# Side-chain preferences at a nanobody interface with a BrnT family toxin

Target, a BrnT family toxin: MEITFDPAKDAKNIRERGLSFTRVAEIDFNTALVLEDKRKEHGETRYVALCYLDARLHVLCFTETERGIRVISLRKANAWEARRHGKSQTID

Starting binder, a nanobody (VHH): EVQLVESGGGLVQPGGSLRLSCAASGFTFSESLMSWVRQAPGKGLEWVATIFPAGSLKYYVDSVKGRFTISRDNAKKSLYLQMNSLRAEDTAVYYCARGGGQGGGPNLSNYFDHRGQGTLVTVSS

Predicted starting complex, target first:
Amino acid sequence: MEITFDPAKDAKNIRERGLSFTRVAEIDFNTALVLEDKRKEHGETRYVALCYLDARLHVLCFTETERGIRVISLRKANAWEARRHGKSQTID
Amino acid sequence: EVQLVESGGGLVQPGGSLRLSCAASGFTFSESLMSWVRQAPGKGLEWVATIFPAGSLKYYVDSVKGRFTISRDNAKKSLYLQMNSLRAEDTAVYYCARGGGQGGGPNLSNYFDHRGQGTLVTVSS
């Protein structure tokens, strides 16, 4: 699976959240909850994955490419997101 | 109107193979996340596999990984599940579903906005 992203957005996310988009390579999508983001009004379909990174629930927004994904955003999930989907914010 | 029609189920011995098909209509199939889910007798829904619109990403529950292959043909608006090395625990009604998700739990059905009526797969000696 190829992981691509905008380097400027990655740099911003590192600066603001301490979290590089390269960390997406560590995610096991077989255990992630993957949903279509139906809020899109343009021609691009986006997906949201609730997944664990460093034993902490995160929200990954991405699109499909011909060879993998393009990362749009990566951040920690808040308590409301965790509860809405029946997930713990942390796993031991 | 969205319609999903599953076919290809039947009775098979352990170790055997089946190929399930799902004919889709009433929506833009080529832009939709598609899944197979199943329900064993007396159990809740279990997610089996998901395939992304371009087919570049495919994901499976651990219990079927290496034995089942999800695929799609966007030109034919069809979703497939090739099931090999079948086991008694694979016995279930299999549903084609629009949407994604992982894990079984009481809320799995909330992540699929439509599914067909299902096709029964029975694995028994």
């Amino acid at each position: 699976m190829e992981i691509t992203f905008d380097p400027a957005k990655d740099a911003k996310n590192i600066r603001e959240r301490g979290l590089s988009f390269t960390r997406v390579a560590e995610i096991d999508f077989n255990t992630a909850l993957v949903l279509e983001d139906k809020r899109k009004e343009h021609g691009e379909t986006r997906y949201v994955a609730l997944c664990y990174l460093d034993a902490r629930l995160h929200v990954l927004c991405f699109t499909e490419t011909e060879r993998g994904i393009r990362v749009i955003s990566l951040r920690k999930a808040n308590a409301w997101e965790a509860r809405r989907h029946g997930k713990s914010q942390t796993i031991d | 109107e969205v319609q999903l029609v599953e076919s290809g189920g039947g009775l098979v011995q352990p170790g055997g193979s089946l190929r399930l098909s799902c004919a889709a209509s009433g929506f833009t199939f080529s832009e939709s996340l598609m899944s197979w889910v199943r329900q064993a007798p007396g159990k809740g829904l279990e997610w089996v596999a998901t395939i992304f619109p371009a087919g570049s990403l495919k994901y499976y529950v651990d219990s079927v990984k290496g034995r089942f292959t999800i695929s799609r043909d966007n030109a034919k608006k069809s979703l497939y599940l090739q099931m090999n090395s079948l086991r008694a625990e694979d016995t279930a009604v299999y549903y084609c579903a629009r949407g994604g998700g992982q894990g079984g739990g009481p809320n799995l059905s909330n992540y699929f906005d439509h599914r067909g009526q299902g096709t029964l797969v029975t694995v028994s000696s």

The site on the toxin comprised strand residues L33 to E36, Y47, F62, E64, T65 and I69, bordered by loop residues such as M1, F29, N30 and E66 and by helical R84 and H85. In the starting complex, the nanobody's CDR2 lay around target E64 and reached F29, CDR1 rested against target Y47, and CDR3 ran along the target's L33 to L35 strand. Numbering is sequential along each chain and follows no antibody scheme.

None of these nanobodies was made or assayed, and all structures and binding effects are predictions. At each step, a script introduced mutations into the current lead, and the variant was compared with that lead.

## The CDR1 edge and the CDR2 loop

Step 1 introduced E31L, and predicted binding was weaker. E31, in CDR1, had made no persistent contact with the toxin, and the leucine only grazed target E36. A charged side chain had been exchanged for a hydrophobic one with little to bury against, which may account for the loss. The starting design remained the current lead.

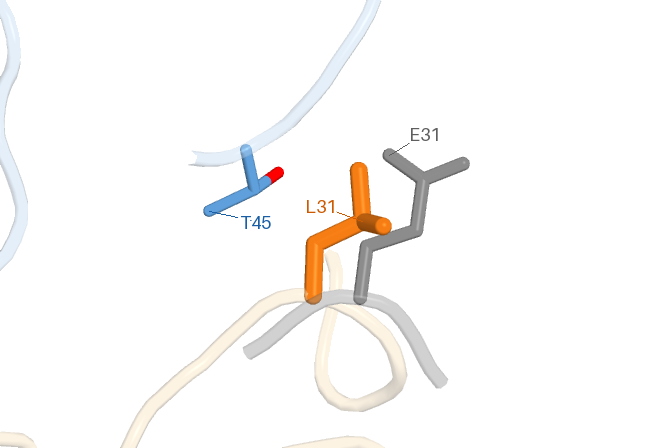
E31L is shown with target T45, with the old side chain in gray, the new one in orange and the target in blue. Only one of the repeated predictions is pictured each time, with dashes for its possible hydrogen bonds; a bond that most other predictions lack is treated as absent in the text.

In step 2, A54K was favored by the calculation and was carried forward. The CDR2 alanine had packed against target E64 and formed a backbone hydrogen bond to it. Lysine kept both interactions, extended the packing to target T65 and formed a salt bridge with target E66, while binder Y59 gained contact with target N30. A long, positively charged side chain appeared well suited to this acidic stretch, since its methylene groups could lie along the surface while its amino group reached a carboxylate.

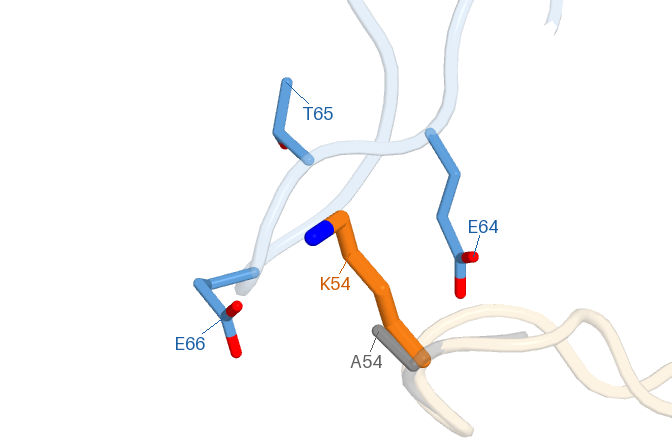
A54K is shown with target E64, T65 and E66.

L57I, in step 3, left predicted binding essentially unchanged, and leucine was retained. Both isomers sat against target M1, E64, G68 and I69. This CDR2 position therefore seemed to accept a medium-sized aliphatic side chain regardless of where it branched.

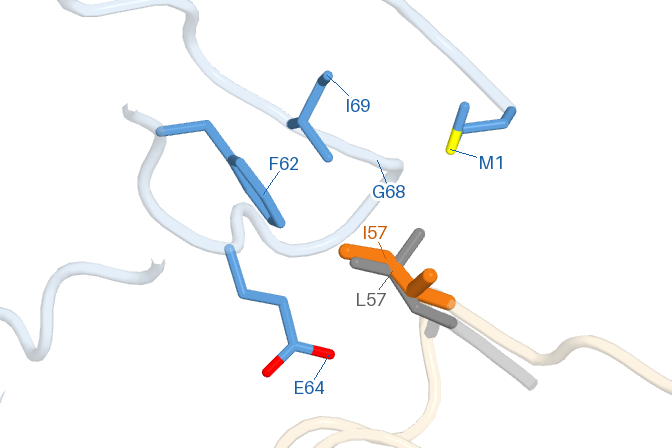
L57I is shown with target M1, F62, E64, G68 and I69.

Step 4 made F52Y, which strengthened predicted binding and entered the current lead. In CDR2, phenylalanine had lain against target V34, Y47, F62 and E64. Tyrosine kept all of these except V34, and elsewhere the hydrogen bond from binder Y111 to target H85 disappeared. The contacts thus did not explain the gain. A hydroxyl may suit a patch that mixes aromatic and polar groups, but no new hydrogen bond was seen.

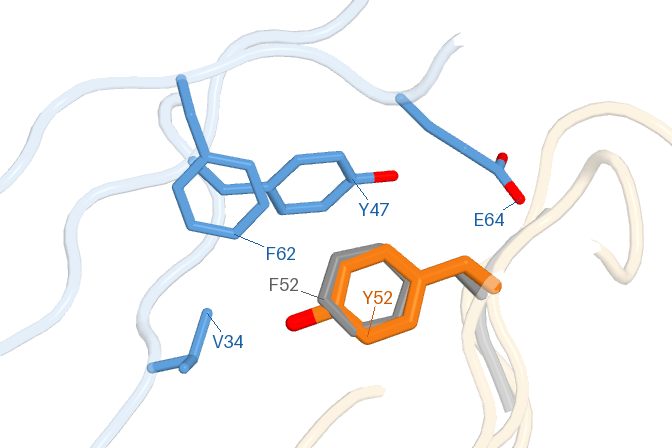
F52Y is shown with target V34, Y47, F62 and E64.

With Y52W in step 5, predicted binding became much weaker, so tyrosine stayed. The indole retained target F62 and E64 and reached V34 and I69, but it gave up Y47. Binder P53 and P106 gained packing against target Y47 and G86, respectively, and binder G101 formed a main-chain hydrogen bond with target V34. Meanwhile, binder K54 lost its salt bridge to target E66, and binder S56 came away from target E66 and R67. The larger ring probably fitted only by displacing the rest of CDR2.

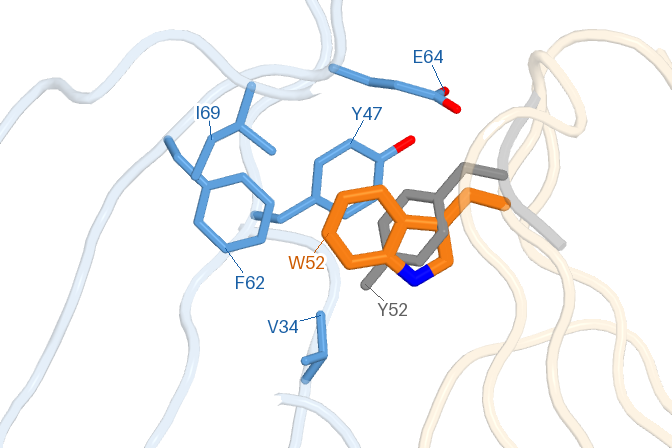
Y52W is shown with target V34, Y47, F62, E64 and I69.

## Contacts across the target's strands

Step 6 combined Y52D in CDR2 with Y111K in CDR3, a pair that the calculation strongly disfavored and that was discarded. Y52 had covered target Y47, F62 and E64, and Y111 had rested on target L33 and L35. The variant could not be placed reliably on the toxin, so no new contacts could be assigned. An aspartate near target E64 would plausibly be repelled, but the effects of the two mutations were not separated.

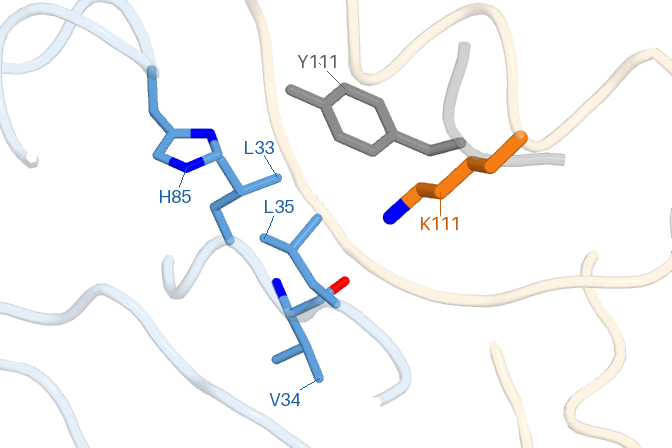
Y111K is shown with target L33, V34, L35 and H85, with the variant superimposed on the earlier design's pose.

Step 7 paired L33F with N110K; predicted binding was stronger, and both mutations joined the current lead. In CDR1, binder L33 had touched target Y47, whereas phenylalanine spanned target L35, E36 and Y47. In CDR3, N110 had lacked a stable partner, and the lysine only brushed target R84 and H85. The broader coverage of the strands by a flat ring offered the more obvious explanation, although neither mutation was examined alone.

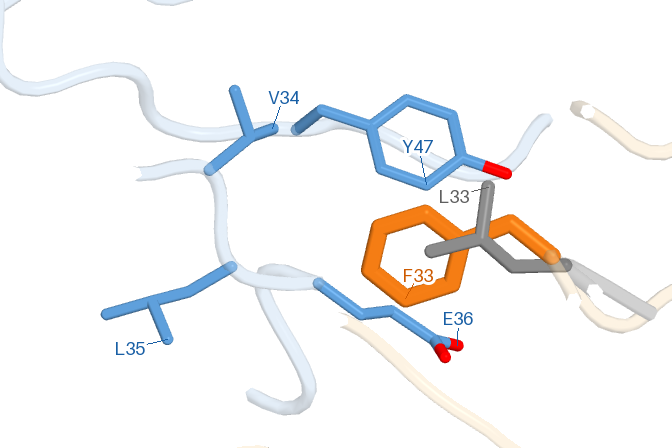
Binder L33F is shown with target V34, L35, E36 and Y47.

K54T and L57Q, introduced together in step 8, weakened predicted binding greatly and were not kept. K54 had engaged target E64 to E66, and L57 had packed against target M1, E64, G68 and I69. The nanobody now adopted a different pose, with T54 against target G86 and Q57 in marginal contact with target R84. Removing a salt bridge and a hydrophobic contact at once may have left CDR2 too little to hold it at its original site.

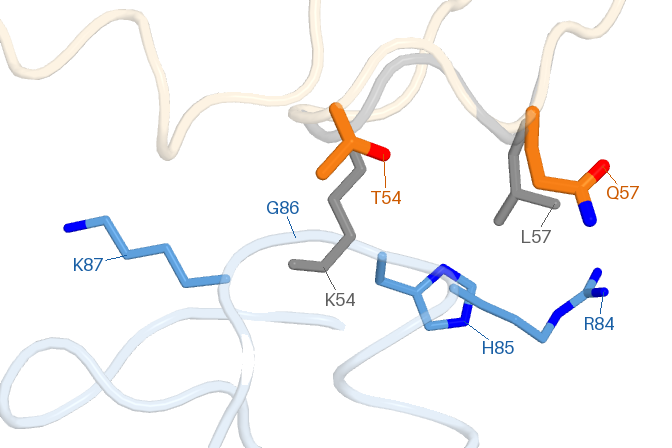
K54T and L57Q are shown with target R84, H85, G86 and K87, with the old binder superimposed on the new pose.

In step 9, the reversion F33L together with K54L gave weaker predicted binding, leaving the current lead in place. Binder L33 contacted target E36 and Y47 and made a backbone hydrogen bond to E36, but lacked the ring's contact with target L35. L54 preserved the lysine's backbone hydrogen bond and its packing along target E64 to E66, yet could not form the salt bridge. Either the smaller footprint or the missing charge could have been responsible, and both may have contributed.

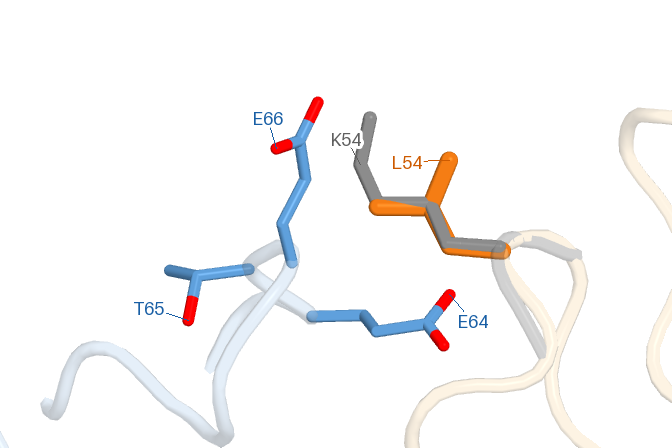
K54L is shown with target E64, T65 and E66.

## CDR2 around target Y47 and E64

Step 10 introduced P53N, which the calculation neither favored nor disfavored, and proline was retained. P53 had only skimmed target Y47 and E64, whereas asparagine formed a hydrogen bond to Y47 and a backbone hydrogen bond to E64. Binder E31 and L57 added backbone hydrogen bonds to target T45 and E64, respectively, and binder Y52 reached target V34. Packing was lost between binder W47 and target N30 and between binder K54 and target E66. The new bonds may merely have offset these losses, the cost of desolvating polar groups and the removal of proline's rigidity.

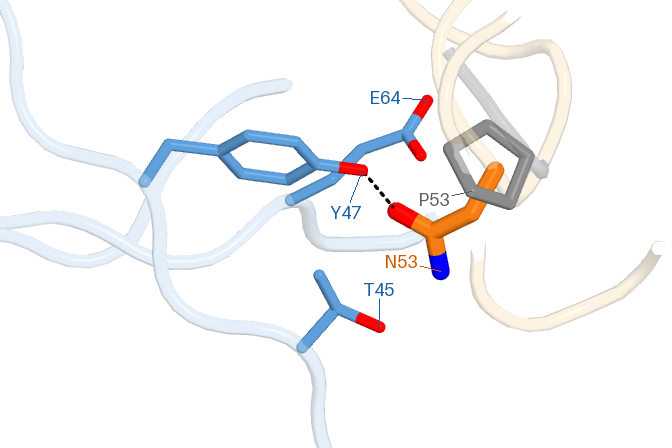
P53N is shown with target T45, Y47 and E64.

L57F, in step 11, was strongly disfavored by the calculation and was dropped. Phenylalanine kept the leucine's contacts with target M1, G68 and I69 but not E64. Binder W47, Y52 and K54 lost their packing against target N30, Y47 and T65, respectively. New interactions did not compensate: a salt bridge from binder E31 to target K40, packing of binder P53 against target Y47, and a hydrogen bond from binder K54 to the backbone of target E64. Given that isoleucine had been tolerated, the ring was probably too bulky for this position.

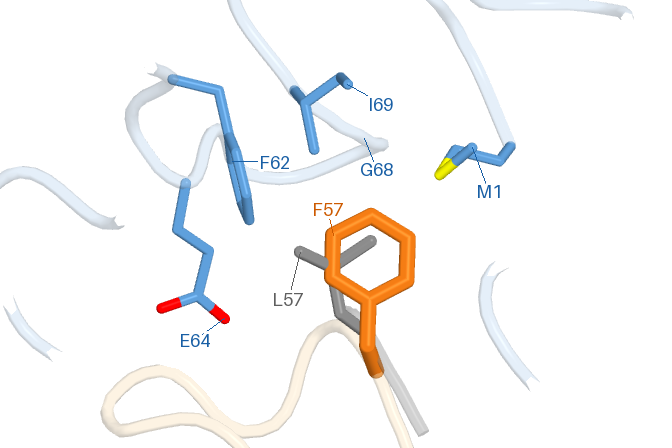
L57F is shown with target M1, F62, E64, G68 and I69.

Step 12 made Y52K, and predicted binding was far weaker, so the current lead stood. Whereas tyrosine had been seated on target Y47, F62 and E64, the lysine variant yielded no dependable complex. A positive charge near E64 was apparently no substitute for the ring. Together with the other variants at binder position 52, this suggested a preference for a single six-membered aromatic ring.

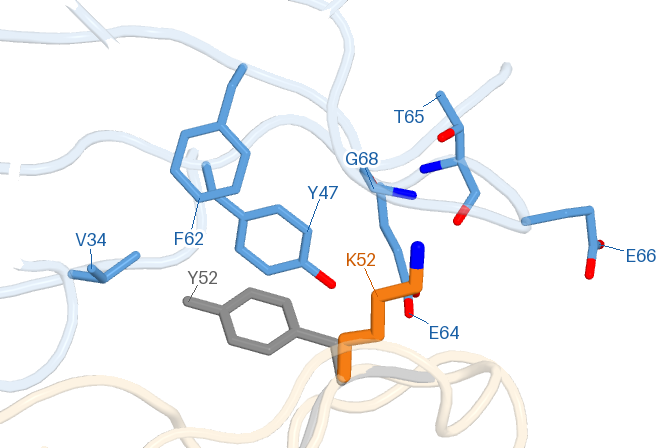
Y52K is shown near target V34, Y47, F62 and E64, with the variant superimposed on the earlier design's pose.

## CDR3 and the target's L33 to E36 strand

In step 13, Y111R made no appreciable difference to predicted binding and was not adopted. In the current lead, Y111 packed against target L33 and L35 and was again hydrogen-bonded to target H85. Arginine made only glancing contact with target L33. Binder Q102 gained a main-chain hydrogen bond with target V34, while binder W47 left target N30. The tyrosine may have contributed less than its contacts implied, or the new backbone pairing may have compensated.

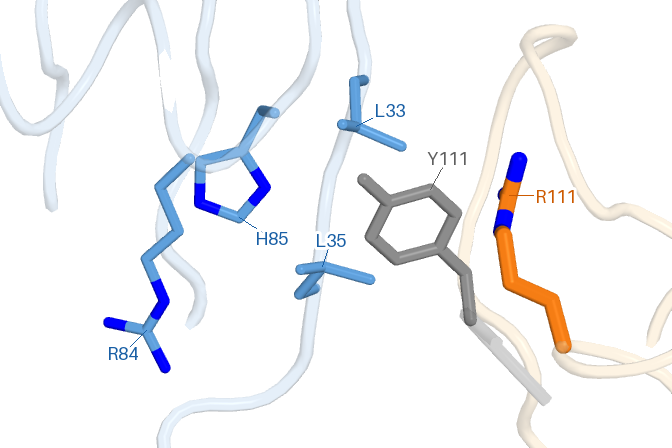
Y111R is shown with target L33, L35, R84 and H85.

F33I and Y111G, combined in step 14, were disfavored by the calculation and set aside. Isoleucine held only target Y47, relinquishing L35 and E36, and glycine kept none of the tyrosine's contacts. Binder Y59 also lost target N30, and binder Q102 lost both its hydrogen bond to the backbone of target F29 and its packing against target V34. Shrinking both side chains probably left this strand less well covered, though the share of each was unresolved.

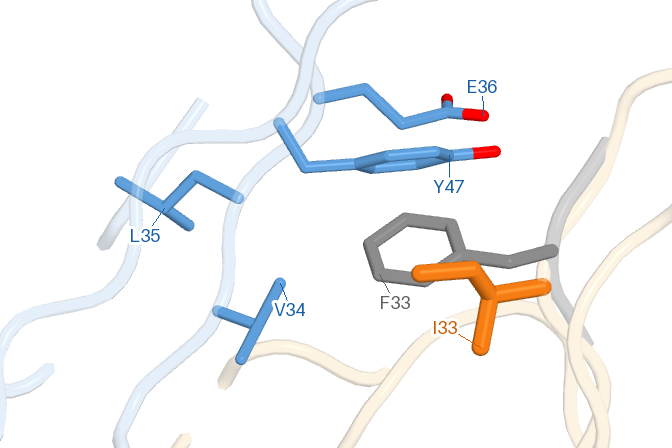
F33I is shown with target V34, L35, E36 and Y47.

## CDR2, CDR3 and the target's flanking loops

After Y59F in step 15, predicted binding was about the same, and tyrosine remained. Either ring at this CDR2 position lay against target F29 and N30, which suggested that the hydroxyl added little.

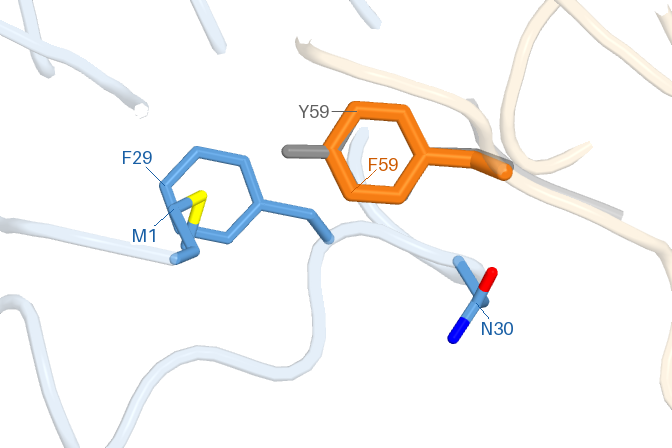
Y59F is shown with target M1, F29 and N30.

Step 16 introduced G104K, which sharply weakened predicted binding and was rejected. Neither residue made a lasting contact with the toxin, so direct interactions offered no explanation. G104 lay in a run of glycines in CDR3, where the loop may have needed flexibility or backbone angles that lysine adopts poorly.

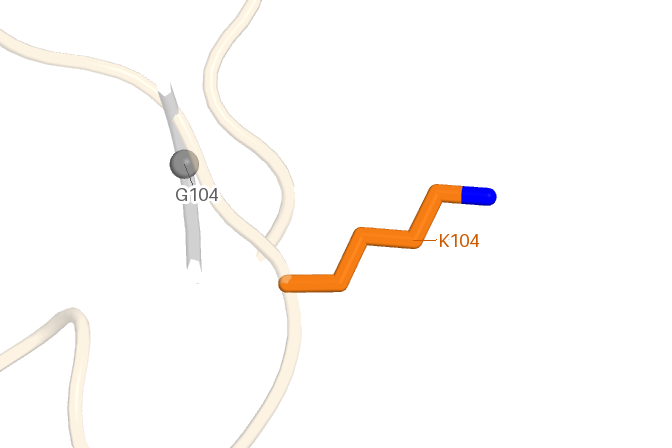
G104K is shown with the old binder superimposed on the new pose and no target residue near enough to draw.

Step 17 coupled Y59D with G103I; the calculation heavily disfavored the pair, and neither was kept. Aspartate still touched target F29 but lost the tyrosine's contact with N30. In CDR3, G103 had lightly contacted target N30, T31 and A32, and isoleucine was similarly marginal against target F29 and A32. Farther away, binder K54 gained a hydrogen bond to the backbone of target E64 but lost its packing and salt bridge with E66, and binder Q102 lost its hydrogen bond to target F29. Loss of the ring, stiffening of CDR3 or both may have unsettled the wider interface.

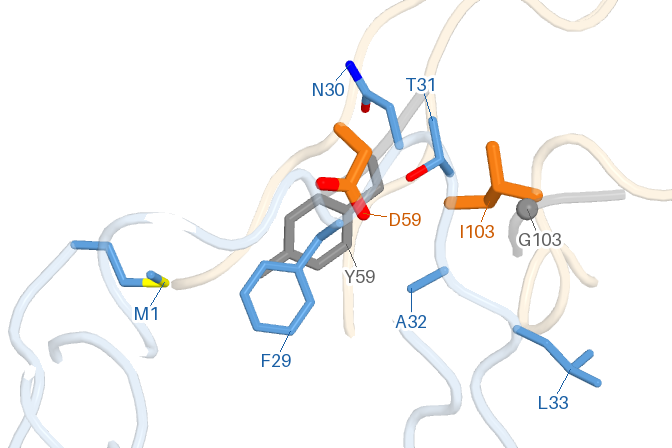
Y59D and G103I are shown with target M1 and F29 to L33.

K54S, in step 18, gave much weaker predicted binding, and lysine was retained. Serine kept the backbone hydrogen bond to target E64 and added a side-chain bond to it, but lost the packing along target E64 to E66 and the salt bridge. Binder G55 and S56 also lost their backbone hydrogen bonds to target E64, and S56 no longer lay against target E66. The lysine's length and charge thus appeared to help position the whole CDR2 turn.

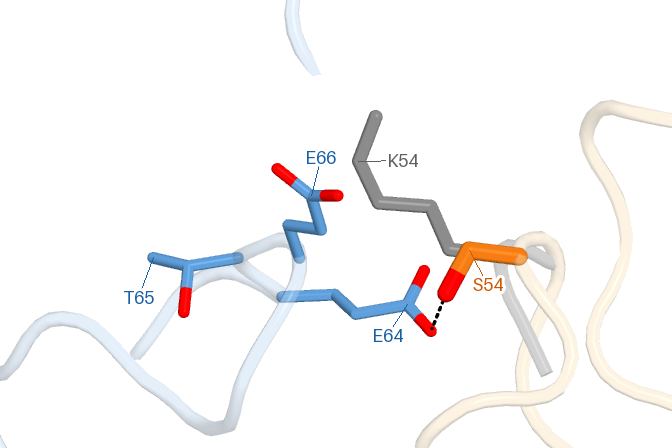
K54S is shown with target E64, T65 and E66.

## The interface as a whole

The best design was the lead established in step 7, carrying L33F, F52Y, A54K and N110K. Its predicted binding was far stronger than that of the starting nanobody, and its interface was modelled with confidence.

Final sequence: EVQLVESGGGLVQPGGSLRLSCAASGFTFSESFMSWVRQAPGKGLEWVATIYPKGSLKYYVDSVKGRFTISRDNAKKSLYLQMNSLRAEDTAVYYCARGGGQGGGPNLSKYFDHRGQGTLVTVSS

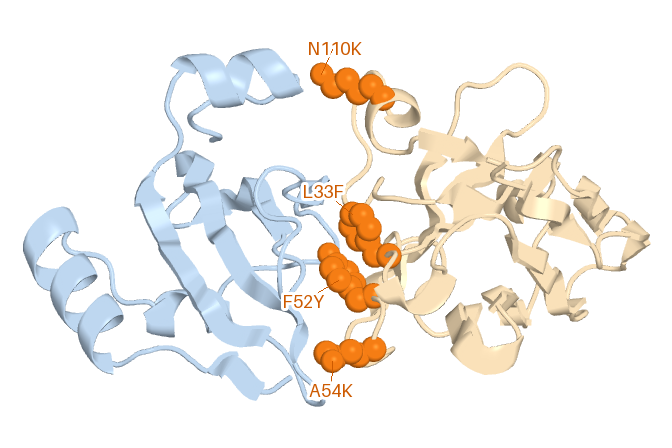
The final complex is shown with the target in pale blue, the binder in pale orange and the side chains that differ from the start as orange spheres.

For this toxin, the predictions favored an interface carried by CDR2. They preferred tyrosine at binder position 52, against target Y47, F62 and E64, and lysine at 54, reaching target E66 while binder G55 and S56 hydrogen-bonded to target E64. Binder position 57 suited leucine or isoleucine beside target M1 and I69, and position 59 suited tyrosine or phenylalanine over target F29 and N30. Outside CDR2, binder F33 across target L35, E36 and Y47 was favored in combination with K110, while position 111 accepted tyrosine or arginine.

The calculations argued against tryptophan or lysine at binder position 52, serine at 54, phenylalanine at 57, leucine at 31 and lysine at 104 in the glycine run of CDR3. Aspartate at 52 or 59, threonine or leucine at 54, glutamine at 57, isoleucine at 33 or 103, and glycine or lysine at 111 appeared only in disfavored pairs, so the case against each was less direct. In general, new contacts brought no predicted benefit when they came at the expense of the fit of CDR2 around target E64 to E66.